User: The target is an AlpA family phage regulatory protein from Burkholderia.

Target sequence: MKPIYLDIESVSAAISLSPAVIHKLVRQEEFPKPRALSGRRVGWLTREIEEWAEARTPSEFLPPPNCGTGRRKANAHVPD

Starting antibody Fv, numbered sequentially along each chain: VH: QVQLVQSGAEVKKPGASVKVSCKAFGYTFTRGTSHWVRQAPGQGLEWVGWIDLYKGTTRYAQKFQGRVTMTRDTSISTAYMELSRLRSDDTAVYYCARVLSKFSHRFASWGQGTMVTVSS VL: DIQMTQSPSSVSASVGDRVTIACQASQYVIFYVNWYQQRPGKAPQLLIYAADNLQSGVPSRFSGSGSGTDFTLTINSLQPEDFATYYCQQSFSDTWTFGGGTKLEIK

Structure prediction before any mutation:
């Protein structure tokens, strides 16, 4: 059963970002806000973390011209 | 950045309804939420509710539940607030205010306000 | 709904003074408190968001602090244009709420 709420350590593990980076993203308005659970304890709705993750822009990298990646092309862009 | 232009002043009798519009000019109408805040003469700000401009889902302050309806028309970049069963204590300036993304939690832009007067 | 209790309801001060305005939330809101300035006849304008972030274009004499339930707006070296009404507002819950306002008047 998937948890409804994730604490900061569980979010960190789920999305591969450190707690410090997550807190920075929250304050920069680039990450879902947590919810108050009890007293000062907070957690994130799992659904909101998943929605955030699904909205990430795919990375774009151009492959090196002569690497073992084979022939692709040229348009400033393809992710690894 | 985003400019919000509201419909003109309204005078209504008790028991009637009013529908205020808020047209957005800017990059993307369907991002974020549109909120409504009112202010009775000489009084403080009172939050009425919001509409998610993409999904169309709404949330209202408990005080207005059952009397307020918020909608939007994305084809003309306009959000609406309709308040029914008006009373004299609904007399106020009604502002629209915009939150520009789902991760932002502040009013980045405000409309100019719409005076709604309810009198017999 | 989360209650926001703002104090004082009014304050009288002189140009150059330092003024502090307090806001208390009835529930834990982390740092999701904003501050707005409203001049008579005008729409409110954002000053501070997320407790202590200064909005672009707002003078540095404005600052915010606090977390949890207790928050403060500070105006250092009051200027003539700062005489207005100030509102705190929580944006943590799904239903947002404003404080009752603080009217800042020239002495």
């Amino acid at each position: 059963m998937k948890p409804i709420y994730l604490d900061i350590e569980s979010v960190s593990a789920a999305i591969s970002l450190s707690p410090a980076v997550i807190h920075k993203l929250v304050r920069q308005e680039e990450f879902p806000k947590p919810r108050a659970l009890s007293g000062r304890r907070v957690g994130w709705l799992t659904r909101e973390i998943e929605e955030w993750a699904e909205a990430r822009t795919p990375s774009e990298f151009l492959p090196p011209p002569n690497c073992g990646t084979g022939r692709r092309k040229a348009n400033a862009h393809v992710p690894d | 950045q985003v400019q919000l232009v509201q419909s003109g002043a309204e005078v209504k009798k008790p028991g009637a309804s009013v529908k205020v519009s808020c047209k957005a000019f800017g990059y993307t109408f369907t991002r974020g939420t549109s909120h409504w805040v009112r202010q009775a003469p000489g009084q403080g700000l009172e939050w009425v509710g919001w509409i998610d401009l993409y999904k169309g889902t709404t949330r209202y302050a408990q005080k207005f539940q059952g009397r307020v309806t918020m909608t939007r028309d994305t084809s003309i970049s306009t959000a609406y607030m309709e308040l029914s069963r008006l009373r004299s204590d609904d007399t106020a300036v009604y502002y629209c205010a915009r939150v520009l993304s789902k991760f932002s939690h502040r009013f980045a832009s405000w409309g100019q306000g719409t005076m709604v007067t309810v009198s017999s | 709904d989360i209650q926001m209790t703002q104090s004082p309801s009014s304050v009288s001060a002189s140009v150059g003074d330092r003024v502090t305005i307090a806001c208390q939330a009835s529930q834990y809101v982390i740092f999701y408190v904003n501050w707005y300035q409203q001049r008579p006849g005008k729409a409110p304008q954002l000053l501070i968001y997320a407790a202590d972030n200064l909005q672009s274009g707002v003078p540095s004499r404005f600052s915010g602090s606090g977390s949890g339930t207790d928050f403060t707006l500070t105006i250092n070296s009051l200027q003539p244009e700062d005489f207005a009404t100030y509102y705190c507002q929580q944006s943590f819950s799904d239903t947002w709420t404003f404080g009752g306002g603080t009217k800042l008047e020239i002495k």

Reply: All structures here, and all verdicts on whether binding rises, falls or holds, are computed rather than measured.

User: With the starting design as the baseline, what does light A50D do in the first round?

Reply: It ranks worse. Light A50, in CDR-L2, only grazes target R27. An aspartate might seem a natural partner for that arginine, but the variant cannot be placed reliably on the target, so no new contacts are available to explain the drop.

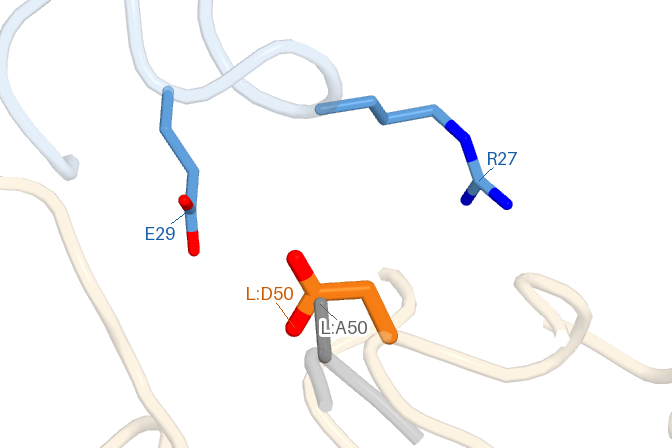
Light A50D near target R27 and E29, with the old side chain gray, the new one orange and target residues blue. Dashes in these pictures mark polar contacts in a single prediction; only those that persist from model to model count as bonds in the text.

User: What about light S93G?

Reply: Computed binding stays about level, and the baseline stands. Serine and glycine at this CDR-L3 position both just brush target K33, which suggests that the serine hydroxyl contributes little.

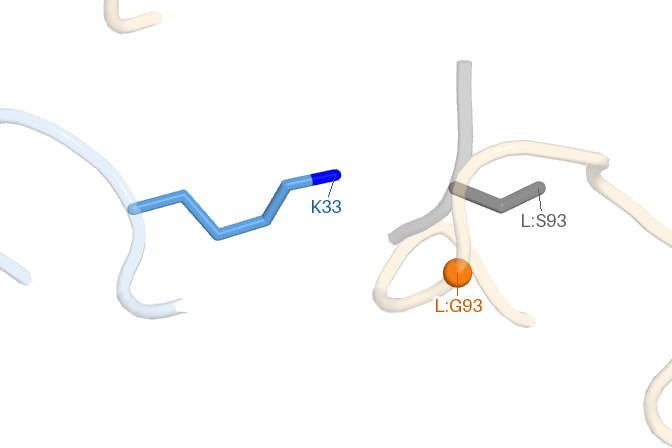
Light S93G beside target K33.

User: How does light I30P fare?

Reply: It ranks about the same and is not kept. Light I30, in CDR-L1, rests against target V42, while proline hardly reaches it. Elsewhere, light A50 gains a backbone hydrogen bond to target R27, which may offset the lost packing.

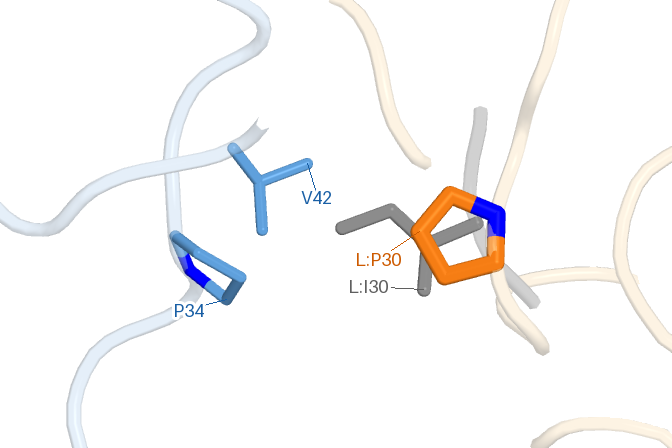
Light I30P with target P34 and V42.

User: And light Y28H, in the same loop?

Reply: This replacement is expected to hurt. Light Y28 lies against target R40 and V42. The smaller, more polar histidine may cover that surface less well, though the variant has no dependable pose to confirm it.

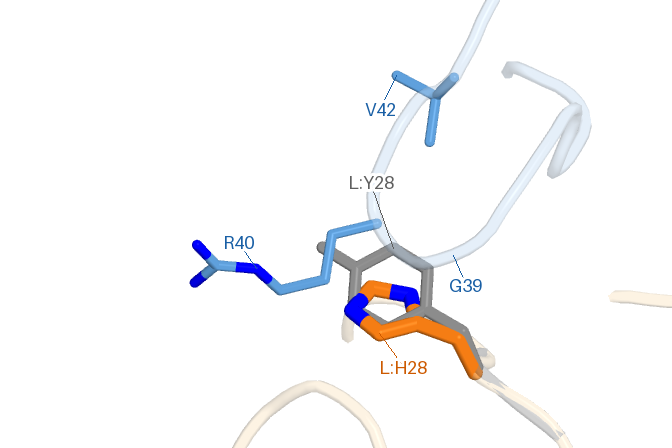
Light Y28H, laid onto the earlier design's pose, with target G39, R40 and V42.

User: What happens with light N53D?

Reply: The ranking hardly moves, so asparagine stays. Light N53, in CDR-L2, has only marginal contact with target R27, whereas aspartate forms a salt bridge with it. The cost of pulling water away from both charges may cancel the benefit of pairing them.

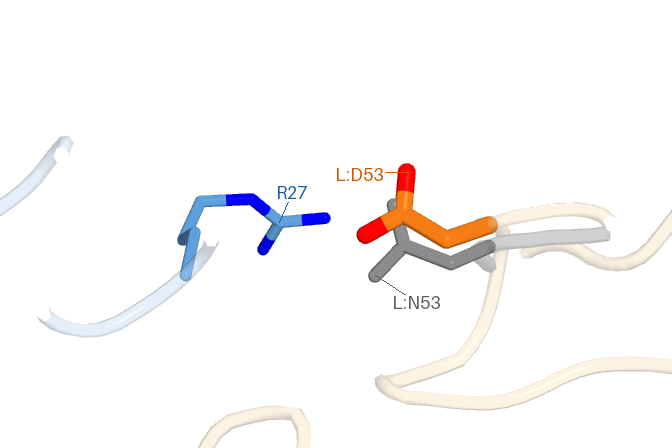
Light N53D beside target R27.

User: Does light Y49H change anything?

Reply: It is expected to be roughly neutral, and the baseline is unchanged. Light Y49, a framework residue, leans on target E29, and histidine keeps only a trace of that contact. This packing seems dispensable, perhaps because heavy S104 and R106 already engage the same glutamate through a hydrogen bond and a salt bridge.

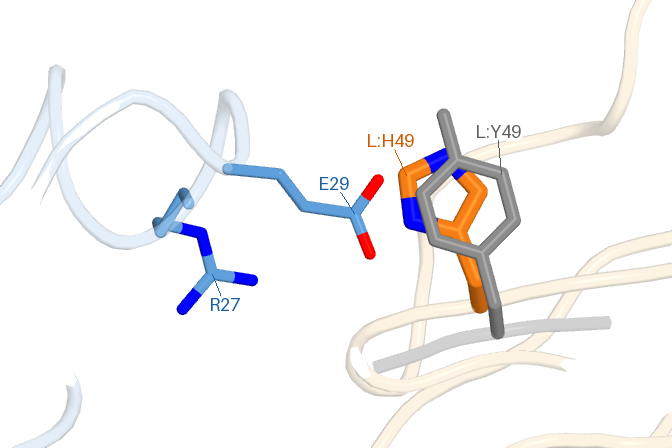
Light Y49H with target R27 and E29.

User: What does light F31V do?

Reply: Computed binding goes down. The ring of light F31, in CDR-L1, sits against target V26 and R27. The valine variant has no trustworthy placement, so the reason is an inference: a short, branched side chain probably cannot span that patch, even though it is hydrophobic.

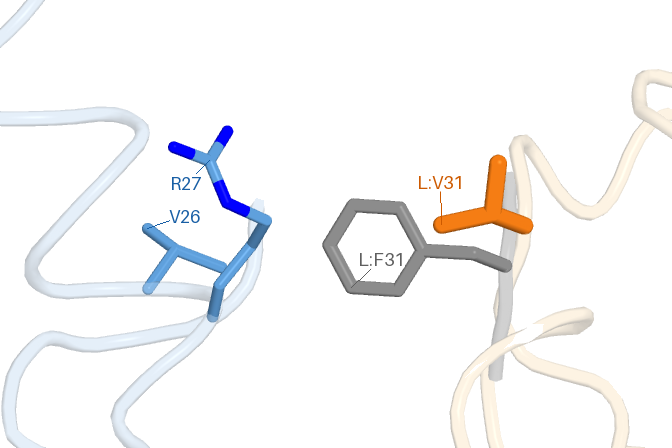
Light F31V with target V26 and R27.

User: On the other chain, how does heavy F103Y compare?

Reply: It ranks better and becomes the baseline. Heavy F103, in CDR-H3, nestles against target loop residues E29, E30, F31 and P32 and helix residue W52. Tyrosine keeps the same partners, so the contacts alone do not explain the gain. Its hydroxyl may suit the polar rim of this patch while the ring still covers the nonpolar part.

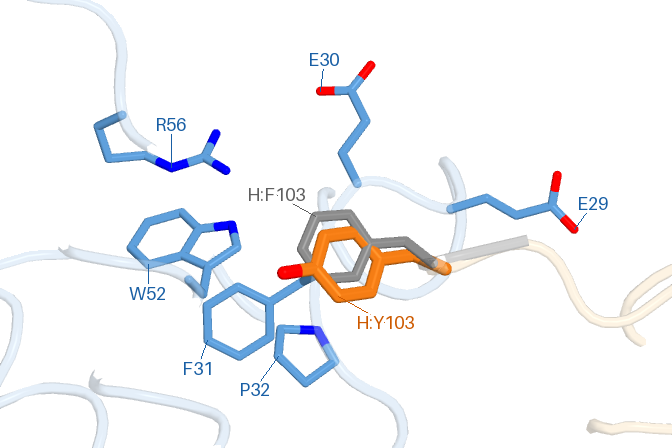
Heavy F103Y among target E29, E30, F31, P32, W52 and R56.

User: On that baseline, what comes of light I30M?

Reply: Computed binding goes up, and the replacement is carried forward with heavy Y103. Where isoleucine meets target V42, methionine settles against target P34. Its longer, flexible side chain plausibly finds a better nonpolar fit there. Since proline at this position loosens the contact with target V42 at no clear cost, that contact appears safe to trade.

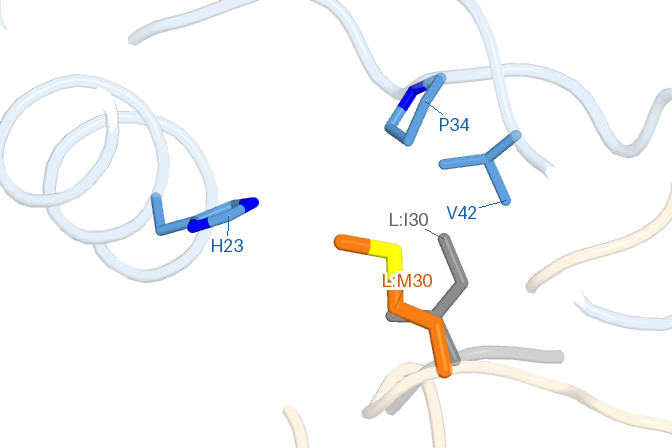
Light I30M with target H23, P34 and V42.

User: What about heavy Y103N?

Reply: It ranks worse, so tyrosine stays. Of the broad target patch that the ring covers, asparagine keeps only F31, giving up E29, E30, P32 and W52. Heavy H105 gains a backbone hydrogen bond to target E29, but that apparently cannot make up for the missing aromatic surface.

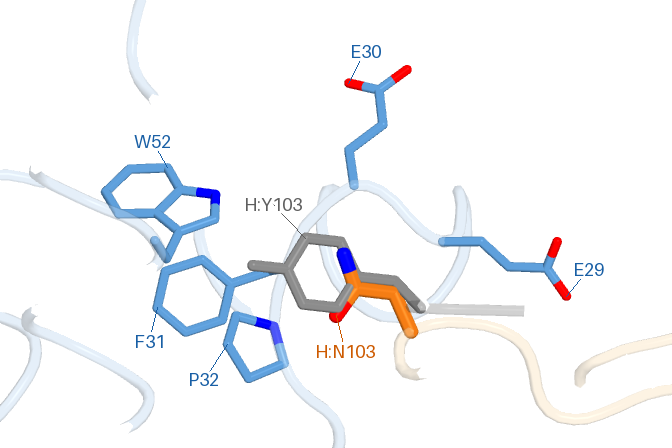
Heavy Y103N with target E29, E30, F31, P32 and W52.

User: And heavy Y103K?

Reply: Computed binding falls steeply, and the baseline holds. Lysine still lies along target E29, E30, F31 and P32, but it loses target W52 and brings its positive charge close to target R56. Its neighbours change too: heavy K102 loses a salt bridge with target E51, and heavy H105 leaves target K33 to pack against and hydrogen-bond with target E29. Charge repulsion and these shifts probably add to the cost of losing the ring.

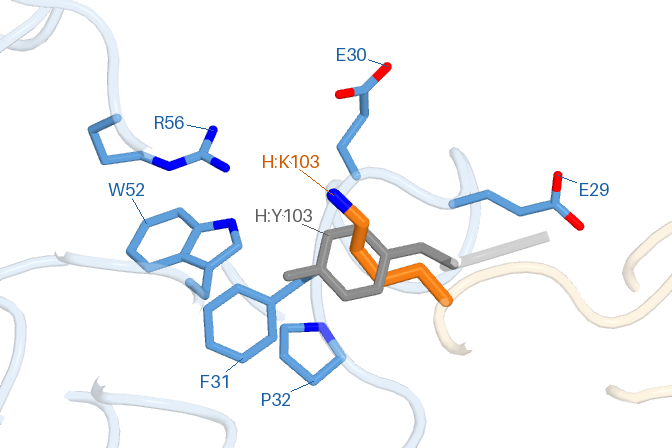
Heavy Y103K with target E29, E30, F31, P32, W52 and R56.

User: How does the round with light Y32F go?

Reply: This one is expected to help, and it joins the baseline. Light Y32, in CDR-L1, presses against target K33 and P34. Phenylalanine keeps both and also reaches target V26, while light F92 gains packing against target K33 and P34. Shedding the hydroxyl may let the ring sit more snugly on this largely nonpolar surface.

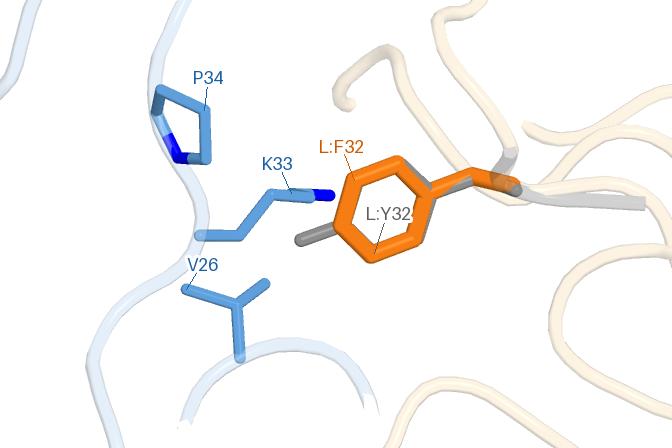
Light Y32F with target V26, K33 and P34.

User: What is the effect of light N53S?

Reply: It ranks about level with the baseline and is not adopted. Asparagine's faint contact with target R27 gives way to no consistent contact for serine. Together with the aspartate result, this suggests the position has little influence.

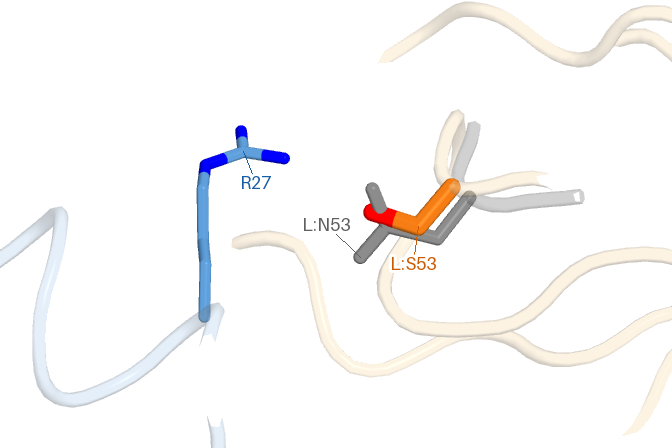
Light N53S near target R27.

User: What does light F32D do?

Reply: It ranks far worse, so phenylalanine remains. The ring's packing against target V26, K33 and P34 shrinks to a glancing contact with K33, and light F92 loses its hold on target P34. Aspartate forms no salt bridge with the lysine. The site appears to call for a broad nonpolar face, which a short, charged side chain cannot offer.

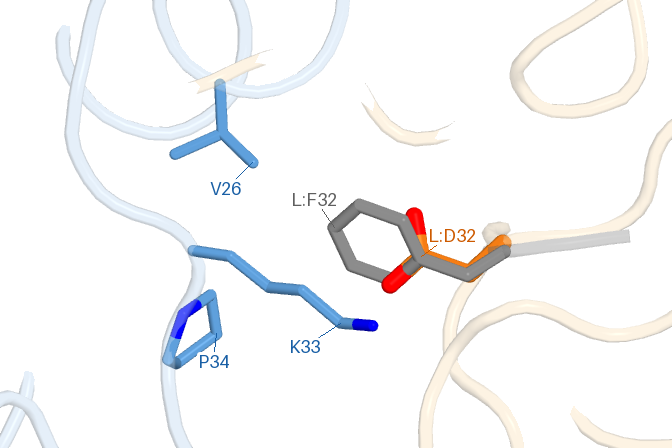
Light F32D with target V26, K33 and P34.

User: And light S93E?

Reply: Computed binding is essentially unchanged, and serine stays. Glutamate, like serine, only skims target K33, with no salt bridge. Light F92 again loses its packing against target P34, here without an evident penalty, so that loss alone is unlikely to explain the light F32D result.

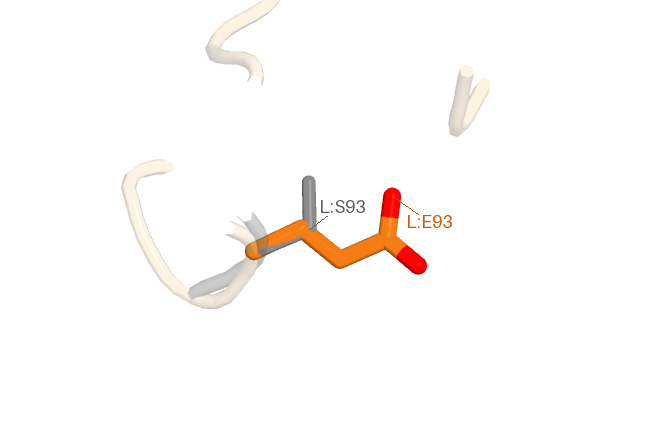
Light S93E, with no target residue close enough to be drawn.

User: Which design ranks best overall?

Reply: The one carrying heavy F103Y + light I30M + light Y32F. It ranks far better than the start, and its interface is predicted with moderate confidence.

Its sequence: VH: QVQLVQSGAEVKKPGASVKVSCKAFGYTFTRGTSHWVRQAPGQGLEWVGWIDLYKGTTRYAQKFQGRVTMTRDTSISTAYMELSRLRSDDTAVYYCARVLSKYSHRFASWGQGTMVTVSS VL: DIQMTQSPSSVSASVGDRVTIACQASQYVMFFVNWYQQRPGKAPQLLIYAADNLQSGVPSRFSGSGSGTDFTLTINSLQPEDFATYYCQQSFSDTWTFGGGTKLEIK

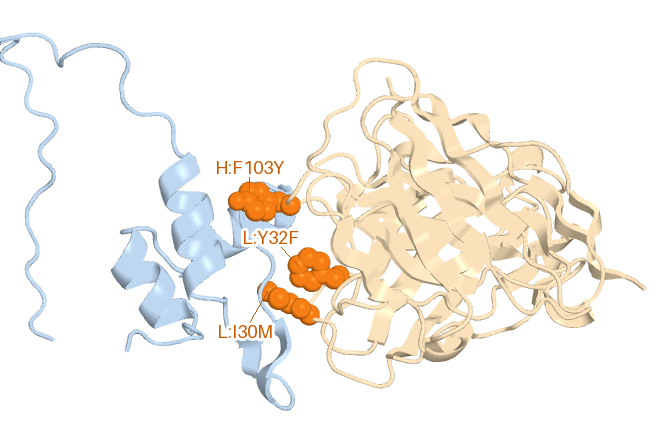
The whole final complex, with the target pale blue, the binder pale orange and side chains that differ from the start as orange spheres.

User: What does this target want from a binder?

Reply: The predictions favor aromatic rings over and around the target loop from E29 to P34. Heavy 103 does best as tyrosine, spanning that loop and target W52, and light 32 as phenylalanine, against target V26, K33 and P34. They also favor methionine at light 30 against target P34, and keeping light Y28 on target R40 and V42 and light F31 on target V26 and R27.

Polar contacts surround this packing in the model. Heavy S104 and R106 engage target E29, heavy K102 pairs with target E51, light D52 pairs with target R27, and light S91 and F92 make backbone hydrogen bonds to target K33. None of these binder residues is varied, so their individual worth is untested. Light 49, 53 and 93 tolerate the replacements tried but gain nothing from them.

The predictions argue against small or charged side chains at heavy 103 and light 32, histidine at light 28, valine at light 31 and aspartate in place of light A50. They favor preserving broad ring packing over adding a charge simply because an opposite one lies nearby on the target.